# Exploring a nanobody interface with a tetratricopeptide repeat protein

The target is a tetratricopeptide repeat-containing protein from Selenomonas ruminantium.

Target sequence: MNDSKEVAAYFNRGVCYMQMKSYTNALNDFNVAITINPKFANGYLYYMRGNTYGILGDFDKAIVDHKKALEINPNFEEARRSLQADYENMKMRG

Starting nanobody, numbered sequentially along the chain: QVQLVESGGGLVQAGGSLRLSCAASGFTLSNHDVAWYRQAPGKEREWVAAIGFIGGSTRYADSVKGRFTISRDNAKNTVYLQMNSLKPEDTAVYYCNVKKVSENGVLENYWGQGTQVTVSA

Folding the sequences together gives this model.
Amino acid sequence: MNDSKEVAAYFNRGVCYMQMKSYTNALNDFNVAITINPKFANGYLYYMRGNTYGILGDFDKAIVDHKKALEINPNFEEARRSLQADYENMKMRG
Amino acid sequence: QVQLVESGGGLVQAGGSLRLSCAASGFTLSNHDVAWYRQAPGKEREWVAAIGFIGGSTRYADSVKGRFTISRDNAKNTVYLQMNSLKPEDTAVYYCNVKKVSENGVLENYWGQGTQVTVSA
Repeated sequence: MNDSKEVAAYFNRGVCYMQMKSYTNALNDFNVAITINPKFANGYLYYMRGNTYGILGDFDKAIVDHKKALEINPNFEEARRSLQADYENMKMRG
Repeated sequence: QVQLVESGGGLVQAGGSLRLSCAASGFTLSNHDVAWYRQAPGKEREWVAAIGFIGGSTRYADSVKGRFTISRDNAKNTVYLQMNSLKPEDTAVYYCNVKKVSENGVLENYWGQGTQVTVSA
């Protein structure tokens, strides 16, 4: 059963956790939302989880998620720019 | 009612500066990434700069790096684009853009009406 309100609730709480800098809790909610509907919001869900990984310095996982956002939505410019930043940040880490 | 309004455009000589504003109403910008785009006559709309809502991250197109600065004032629900060292090729209508996720899971794009920037030689 595709319940867009249920996925939206987990997504929205994940965003709230991001605002609170509760990044582990944000990841947990994004993971649940992805499990229910991985194509939610035309790639924006993966974009947000990728951003969370990027904040945490996990650039490998950020790259995977930002690429997934672009697979779902090839015109998602914010995801493309975030992916570029992920590569740059990973290079600077050495 | 969700609305974005750009302002601050005008006519300026090459080498000059302008500050554009993108003011939002009907929602809070503090929870959203904001991007500036521009469109010159006869060209496709192109991405210029963006600011993230978490961590204050900023990103710029190569053509504007070092000359443009994007910033956010959440108390005024406004994002700014400071444009320095302007060149004639910066001439365009400038738009701000916000993506929002609807309760039905639709990724919606909101655009302002745009503000004209004209840079004379």

All structures and outcomes here are computed, and none has been confirmed by experiment.

## 1. I54Q and R59I

Should we worry that I54Q and R59I, in the binder's CDR2, might harm binding?

Prediction: Yes, binding becomes much worse.

Gln54 hydrogen-bonds to the backbone of target Met18 and Gln19 but gives up isoleucine's contact with target Ile55. Ile59 keeps target Arg81 and loses Ser82. The new bonds may not repay the lost packing, though neither substitution is tested alone.

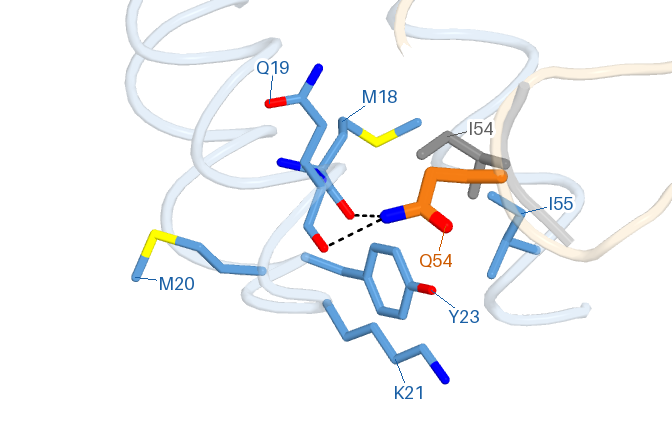
I54Q near target Met18, Gln19 and Ile55, with the old side chain gray, the new one orange and target residues blue. Here and below, any dashes link polar atoms that lie close in one sampled model; some don't hold up in repeat predictions, and the text doesn't count them.

## 2. S30F and V101Y

Does the candidate with S30F in CDR1 and V101Y in CDR3 improve binding?

Prediction: No, it is a large regression.

Binder Ser30 only grazes target Gln19, while Val101 nestles among target Phe11, Phe40, Ala41 and Tyr44. Tyrosine may be too large there, but this candidate cannot be placed reliably on the target, so its contacts are unknown.

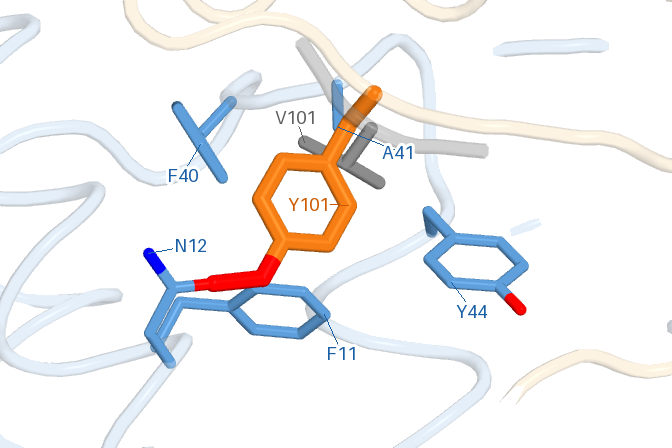
V101Y beside target Phe11, Phe40, Ala41 and Tyr44.

## 3. N31V and I54Y

Would N31V in CDR1 with I54Y in CDR2 count as affinity-maturing?

Prediction: Yes, affinity matures, and this becomes the running best.

Val31 rests against target Met18 and Gln19, where asparagine only brushed Gln19. The pose shifts, and Tyr54 keeps target Ile55 while exchanging Met18 and Gln19 for Asn51, Gly54, His66, Ser82, Ala85 and Asp86. It also hydrogen-bonds to target Asp86 and Asn89. A ring with a polar tip plausibly suits this mixed helical surface, although the two substitutions cannot be separated here.

Elsewhere, binder Asp33 gains a salt bridge to target Arg81, and framework Trp47 loses its contacts.

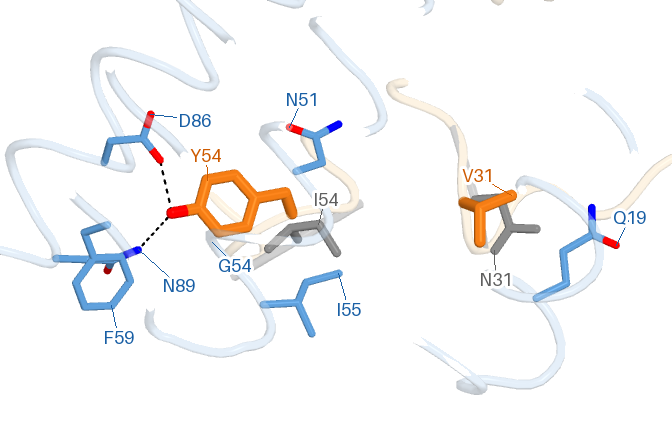
I54Y and N31V near target Gln19, Ile55, Asp86 and Asn89, with the old binder laid onto the new pose.

## 4. T28V and S57T

What do T28V in CDR1 and S57T in CDR2 do to affinity?

Prediction: They leave it about the same, so neither is kept.

Valine meets target Gln19 just as threonine does. Binder position 57 trades a glancing contact with target Ala85 for one with Glu88, so little changes at the interface.

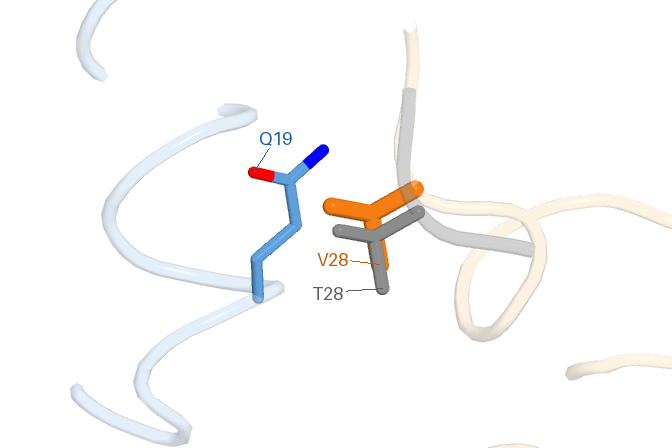
T28V beside target Gln19.

## 5. Y54I and N104D

Is Y54I in CDR2 with N104D in CDR3 enhancing, neutral or detrimental?

Prediction: Detrimental to affinity.

Back as isoleucine, binder position 54 holds only target Ile55 and loses both hydrogen bonds. The salt bridge from binder Asp33 also disappears. Position 104 makes no lasting contact in either form, so losing tyrosine is the likelier cause.

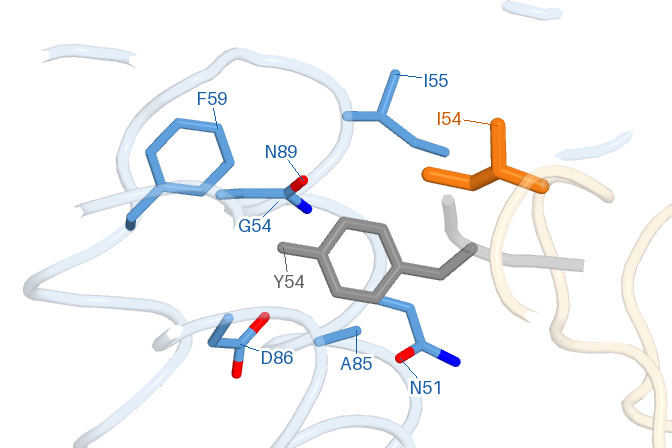
Y54I among target Asn51, Ile55, Asp86 and Asn89.

## 6. A50V and K100R

Would A50V in CDR2 and K100R in CDR3 tighten or loosen the grip?

Prediction: Tighten it, and both join the running best.

Like alanine, Val50 lies against target Arg81, perhaps covering more of it. Arg100 skims target Tyr44, whereas lysine has no stable partner. Several contacts vanish, including binder Asp33's hydrogen bond to target Tyr47, so the contacts do not clearly explain the gain.

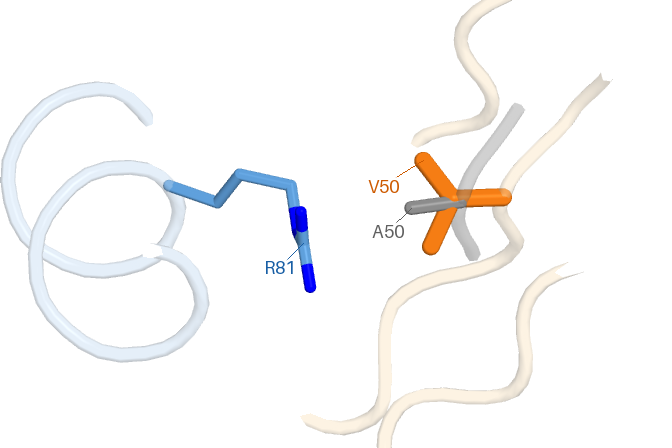
A50V beside target Arg81.

## 7. H32Y and V50T

Is there reason to fear H32Y in CDR1 with V50T in CDR2?

Prediction: No, binding seems about unchanged, and the running best stays.

Tyr32 replaces histidine's hydrogen bond to target Tyr44 with packing, while the more polar Thr50 hardly reaches target Arg81. Both may be tolerated, or their effects may cancel.

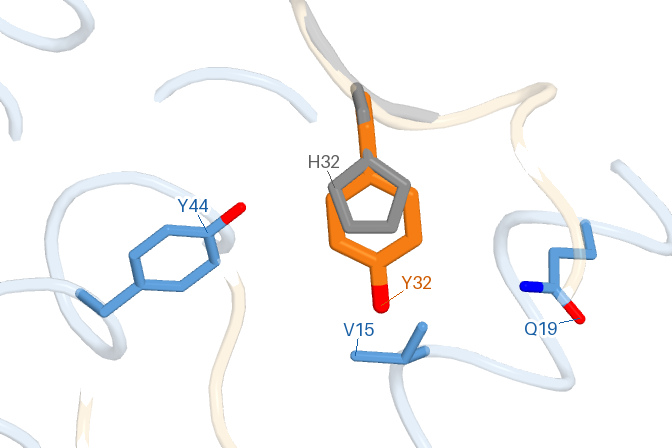
H32Y near target Val15, Gln19 and Tyr44.

## 8. F53L

Does F53L in CDR2 represent an improvement in binding?

Prediction: No, a regression.

Binder Phe53 spans target Met18, Asn51 and Ile55, and the smaller leucine misses Met18. Binder Tyr54 also loses target His66 and Ser82, and Asp33 loses its salt bridge. New contacts, including hydrogen bonds to target Tyr47 and Asn89, apparently fail to compensate. The ring may help seat its neighbours.

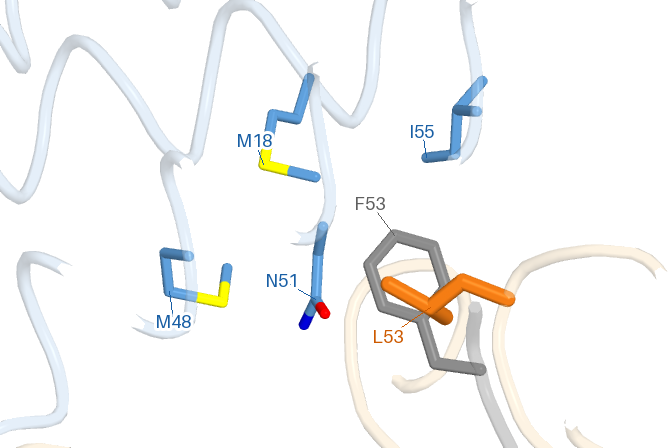
F53L among target Met18, Met48, Asn51 and Ile55.

## 9. N104G

Would N104G in CDR3 mature affinity?

Prediction: No, affinity stays roughly flat, and Asn104 is retained.

Neither residue engages the target steadily. This tolerance supports the idea that candidate 5 suffers mainly from losing Tyr54.

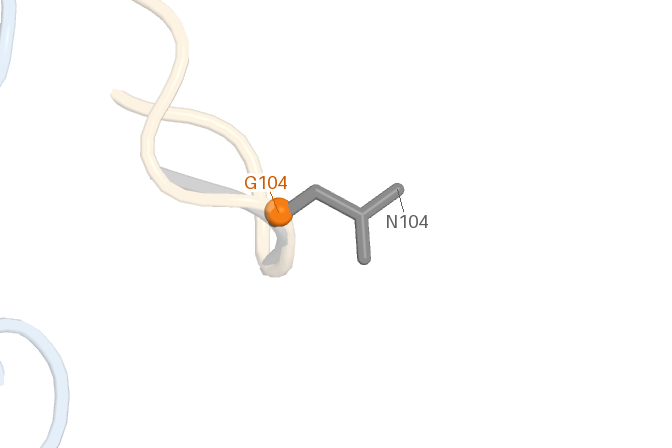
N104G, with no target residue close enough to draw.

## 10. D33G and K99D

What happens to affinity with D33G in CDR1 and K99D in CDR3?

Prediction: It falls sharply.

Binder Asp33 and Lys99 form salt bridges with target Arg81 and Glu78, respectively. With one charge removed and the other reversed, the binder adopts a different pose: both positions make backbone hydrogen bonds to target Gln19, and Asp99 pairs with target Lys21. The original charge pairs probably help orient the binder.

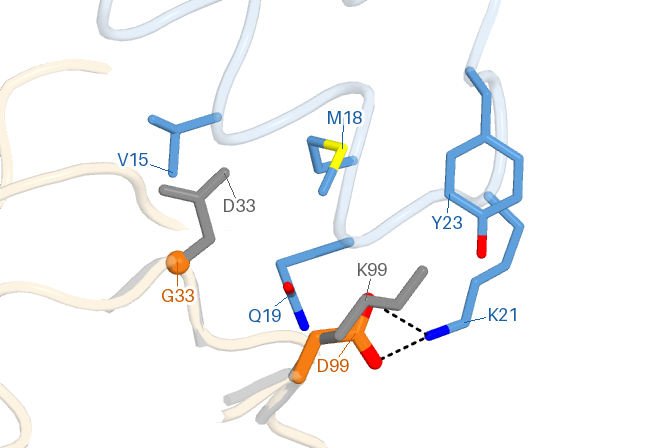
K99D and D33G near target Gln19 and Lys21, with the old binder laid onto the new pose.

## 11. F53P and Y54H

How should we classify the CDR2 pair F53P and Y54H: enhancing, neutral or detrimental?

Prediction: Strongly detrimental to affinity.

Pro53 loses target Met18 and only brushes Asn51 and Ile55. His54 hydrogen-bonds to the target's Met18 backbone but retains just Ile55 of tyrosine's partners. The pose shifts and binder Asp33 loses its salt bridge, suggesting that these smaller rings cannot anchor the loop as well.

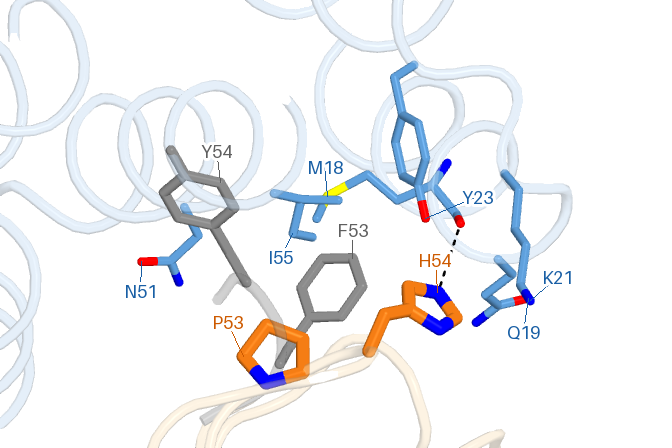
Y54H and F53P near target Met18, Asn51 and Ile55, with the old binder laid onto the new pose.

## 12. T28N

Would T28N in CDR1 tighten or loosen the hold on the target?

Prediction: Likely neither, so Thr28 stays.

Asparagine touches target Gln19, as threonine and valine do. This contact seems indifferent to polarity among side chains of similar size.

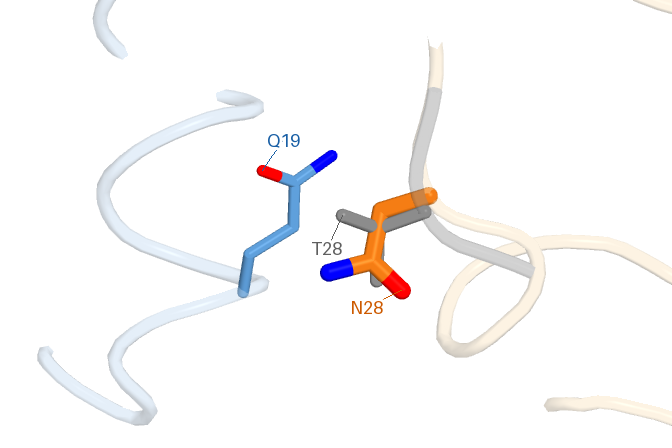
T28N beside target Gln19.

## 13. D33H

Should we be concerned that D33H in CDR1 might damage binding?

Prediction: Yes, binding worsens greatly.

His33 still touches target Glu78 and adds a hydrogen bond to Tyr47, but the salt bridge to Arg81 is gone. That target arginine also loses contact with binder Val50 and sits near the similarly charged binder Arg59. This single substitution suggests that a negative charge at position 33 matters.

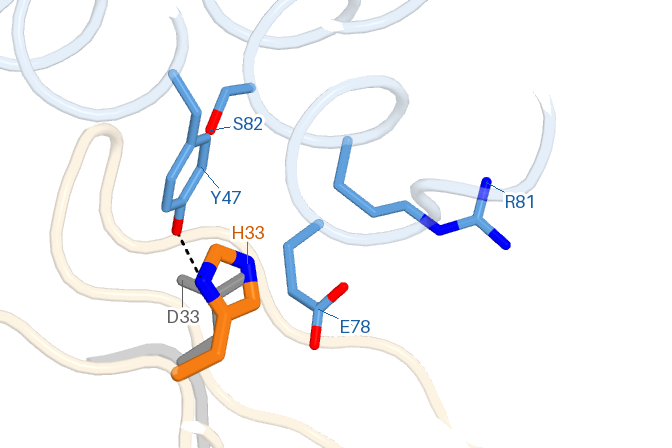
D33H among target Tyr47, Glu78 and Arg81.

## 14. V101T and L107M

Do V101T and L107M, both in CDR3, improve binding?

Prediction: No, binding regresses.

Thr101 loses target Phe40 while keeping Phe11, Ala41 and Tyr44. Met107 preserves leucine's contacts with target Tyr44 and Phe76. Binder Arg59 and Lys99 also let go of target Gln84 and Phe76, respectively. A hydroxyl may suit the aromatic surroundings of position 101 poorly, though methionine could contribute.

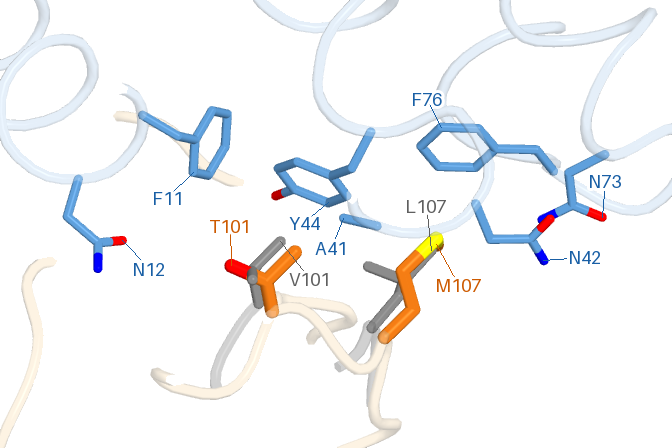
L107M and V101T near target Phe11, Ala41, Tyr44 and Phe76.

## 15. G52S

Is G52S in CDR2 an affinity-maturing substitution?

Prediction: Yes, affinity rises, and Ser52 joins the running best.

Glycine has no persistent contact, and serine only grazes target Arg81. That hardly explains the gain. Serine might steady the loop carrying binder Phe53 and Tyr54, since it allows less backbone freedom than glycine.

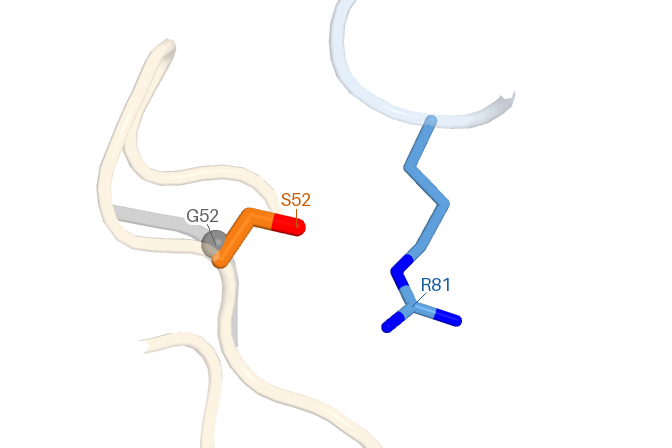
G52S beside target Arg81.

## 16. V101W

What does V101W in CDR3 do to affinity?

Prediction: It reduces it.

Tryptophan keeps target Phe11 and Tyr44 but trades Phe40 and Ala41 for Val15 and a hydrogen bond to Asn12. Binder Gly105 also gains a backbone hydrogen bond to target Ala41. The bulky ring probably cannot settle where valine fits.

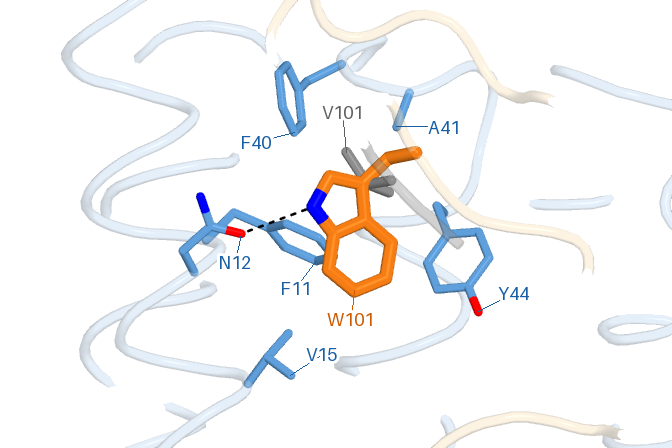
V101W among target Phe11, Asn12, Val15, Phe40, Ala41 and Tyr44.

## What this target wants from a binder

The best design overall carries N31V, A50V, G52S, I54Y and K100R. Its interface is modelled confidently, and it is predicted to bind far better than the starting nanobody.

Final sequence: QVQLVESGGGLVQAGGSLRLSCAASGFTLSVHDVAWYRQAPGKEREWVAVISFYGGSTRYADSVKGRFTISRDNAKNTVYLQMNSLKPEDTAVYYCNVKRVSENGVLENYWGQGTQVTVSA

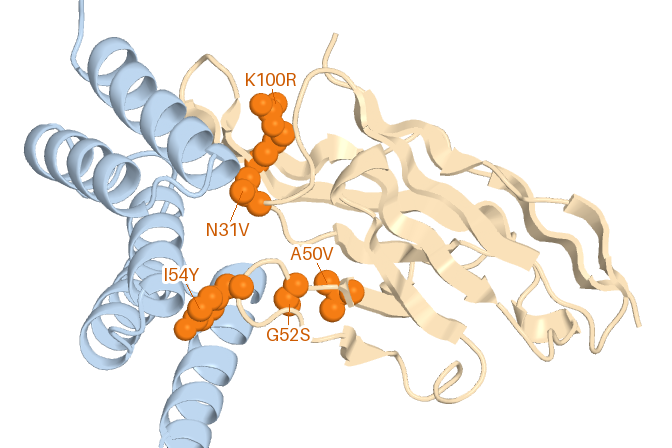
The final complex, with the target pale blue, the binder pale orange and side chains that differ from the start as orange spheres.

The predictions favor two aromatics in CDR2: Phe53 against target Met18 and Ile55, and Tyr54 packed against the helices with hydrogen bonds to target Asp86 and Asn89. They also favor complementary charges, with binder Asp33 facing target Arg81 and binder Lys99 facing target Glu78. At binder position 101, compact, nonpolar valine appears best suited to target Phe11, Phe40, Ala41 and Tyr44.

In the binder, serine is preferred to glycine at 52, while Val31, Val50 and Arg100 have support only as parts of paired substitutions. Positions 28 and 104 look tolerant. The predictions argue against shrinking the CDR2 aromatics, disrupting the charge pairs, or adding bulk or polarity at 101, even when the substitution brings a new hydrogen bond.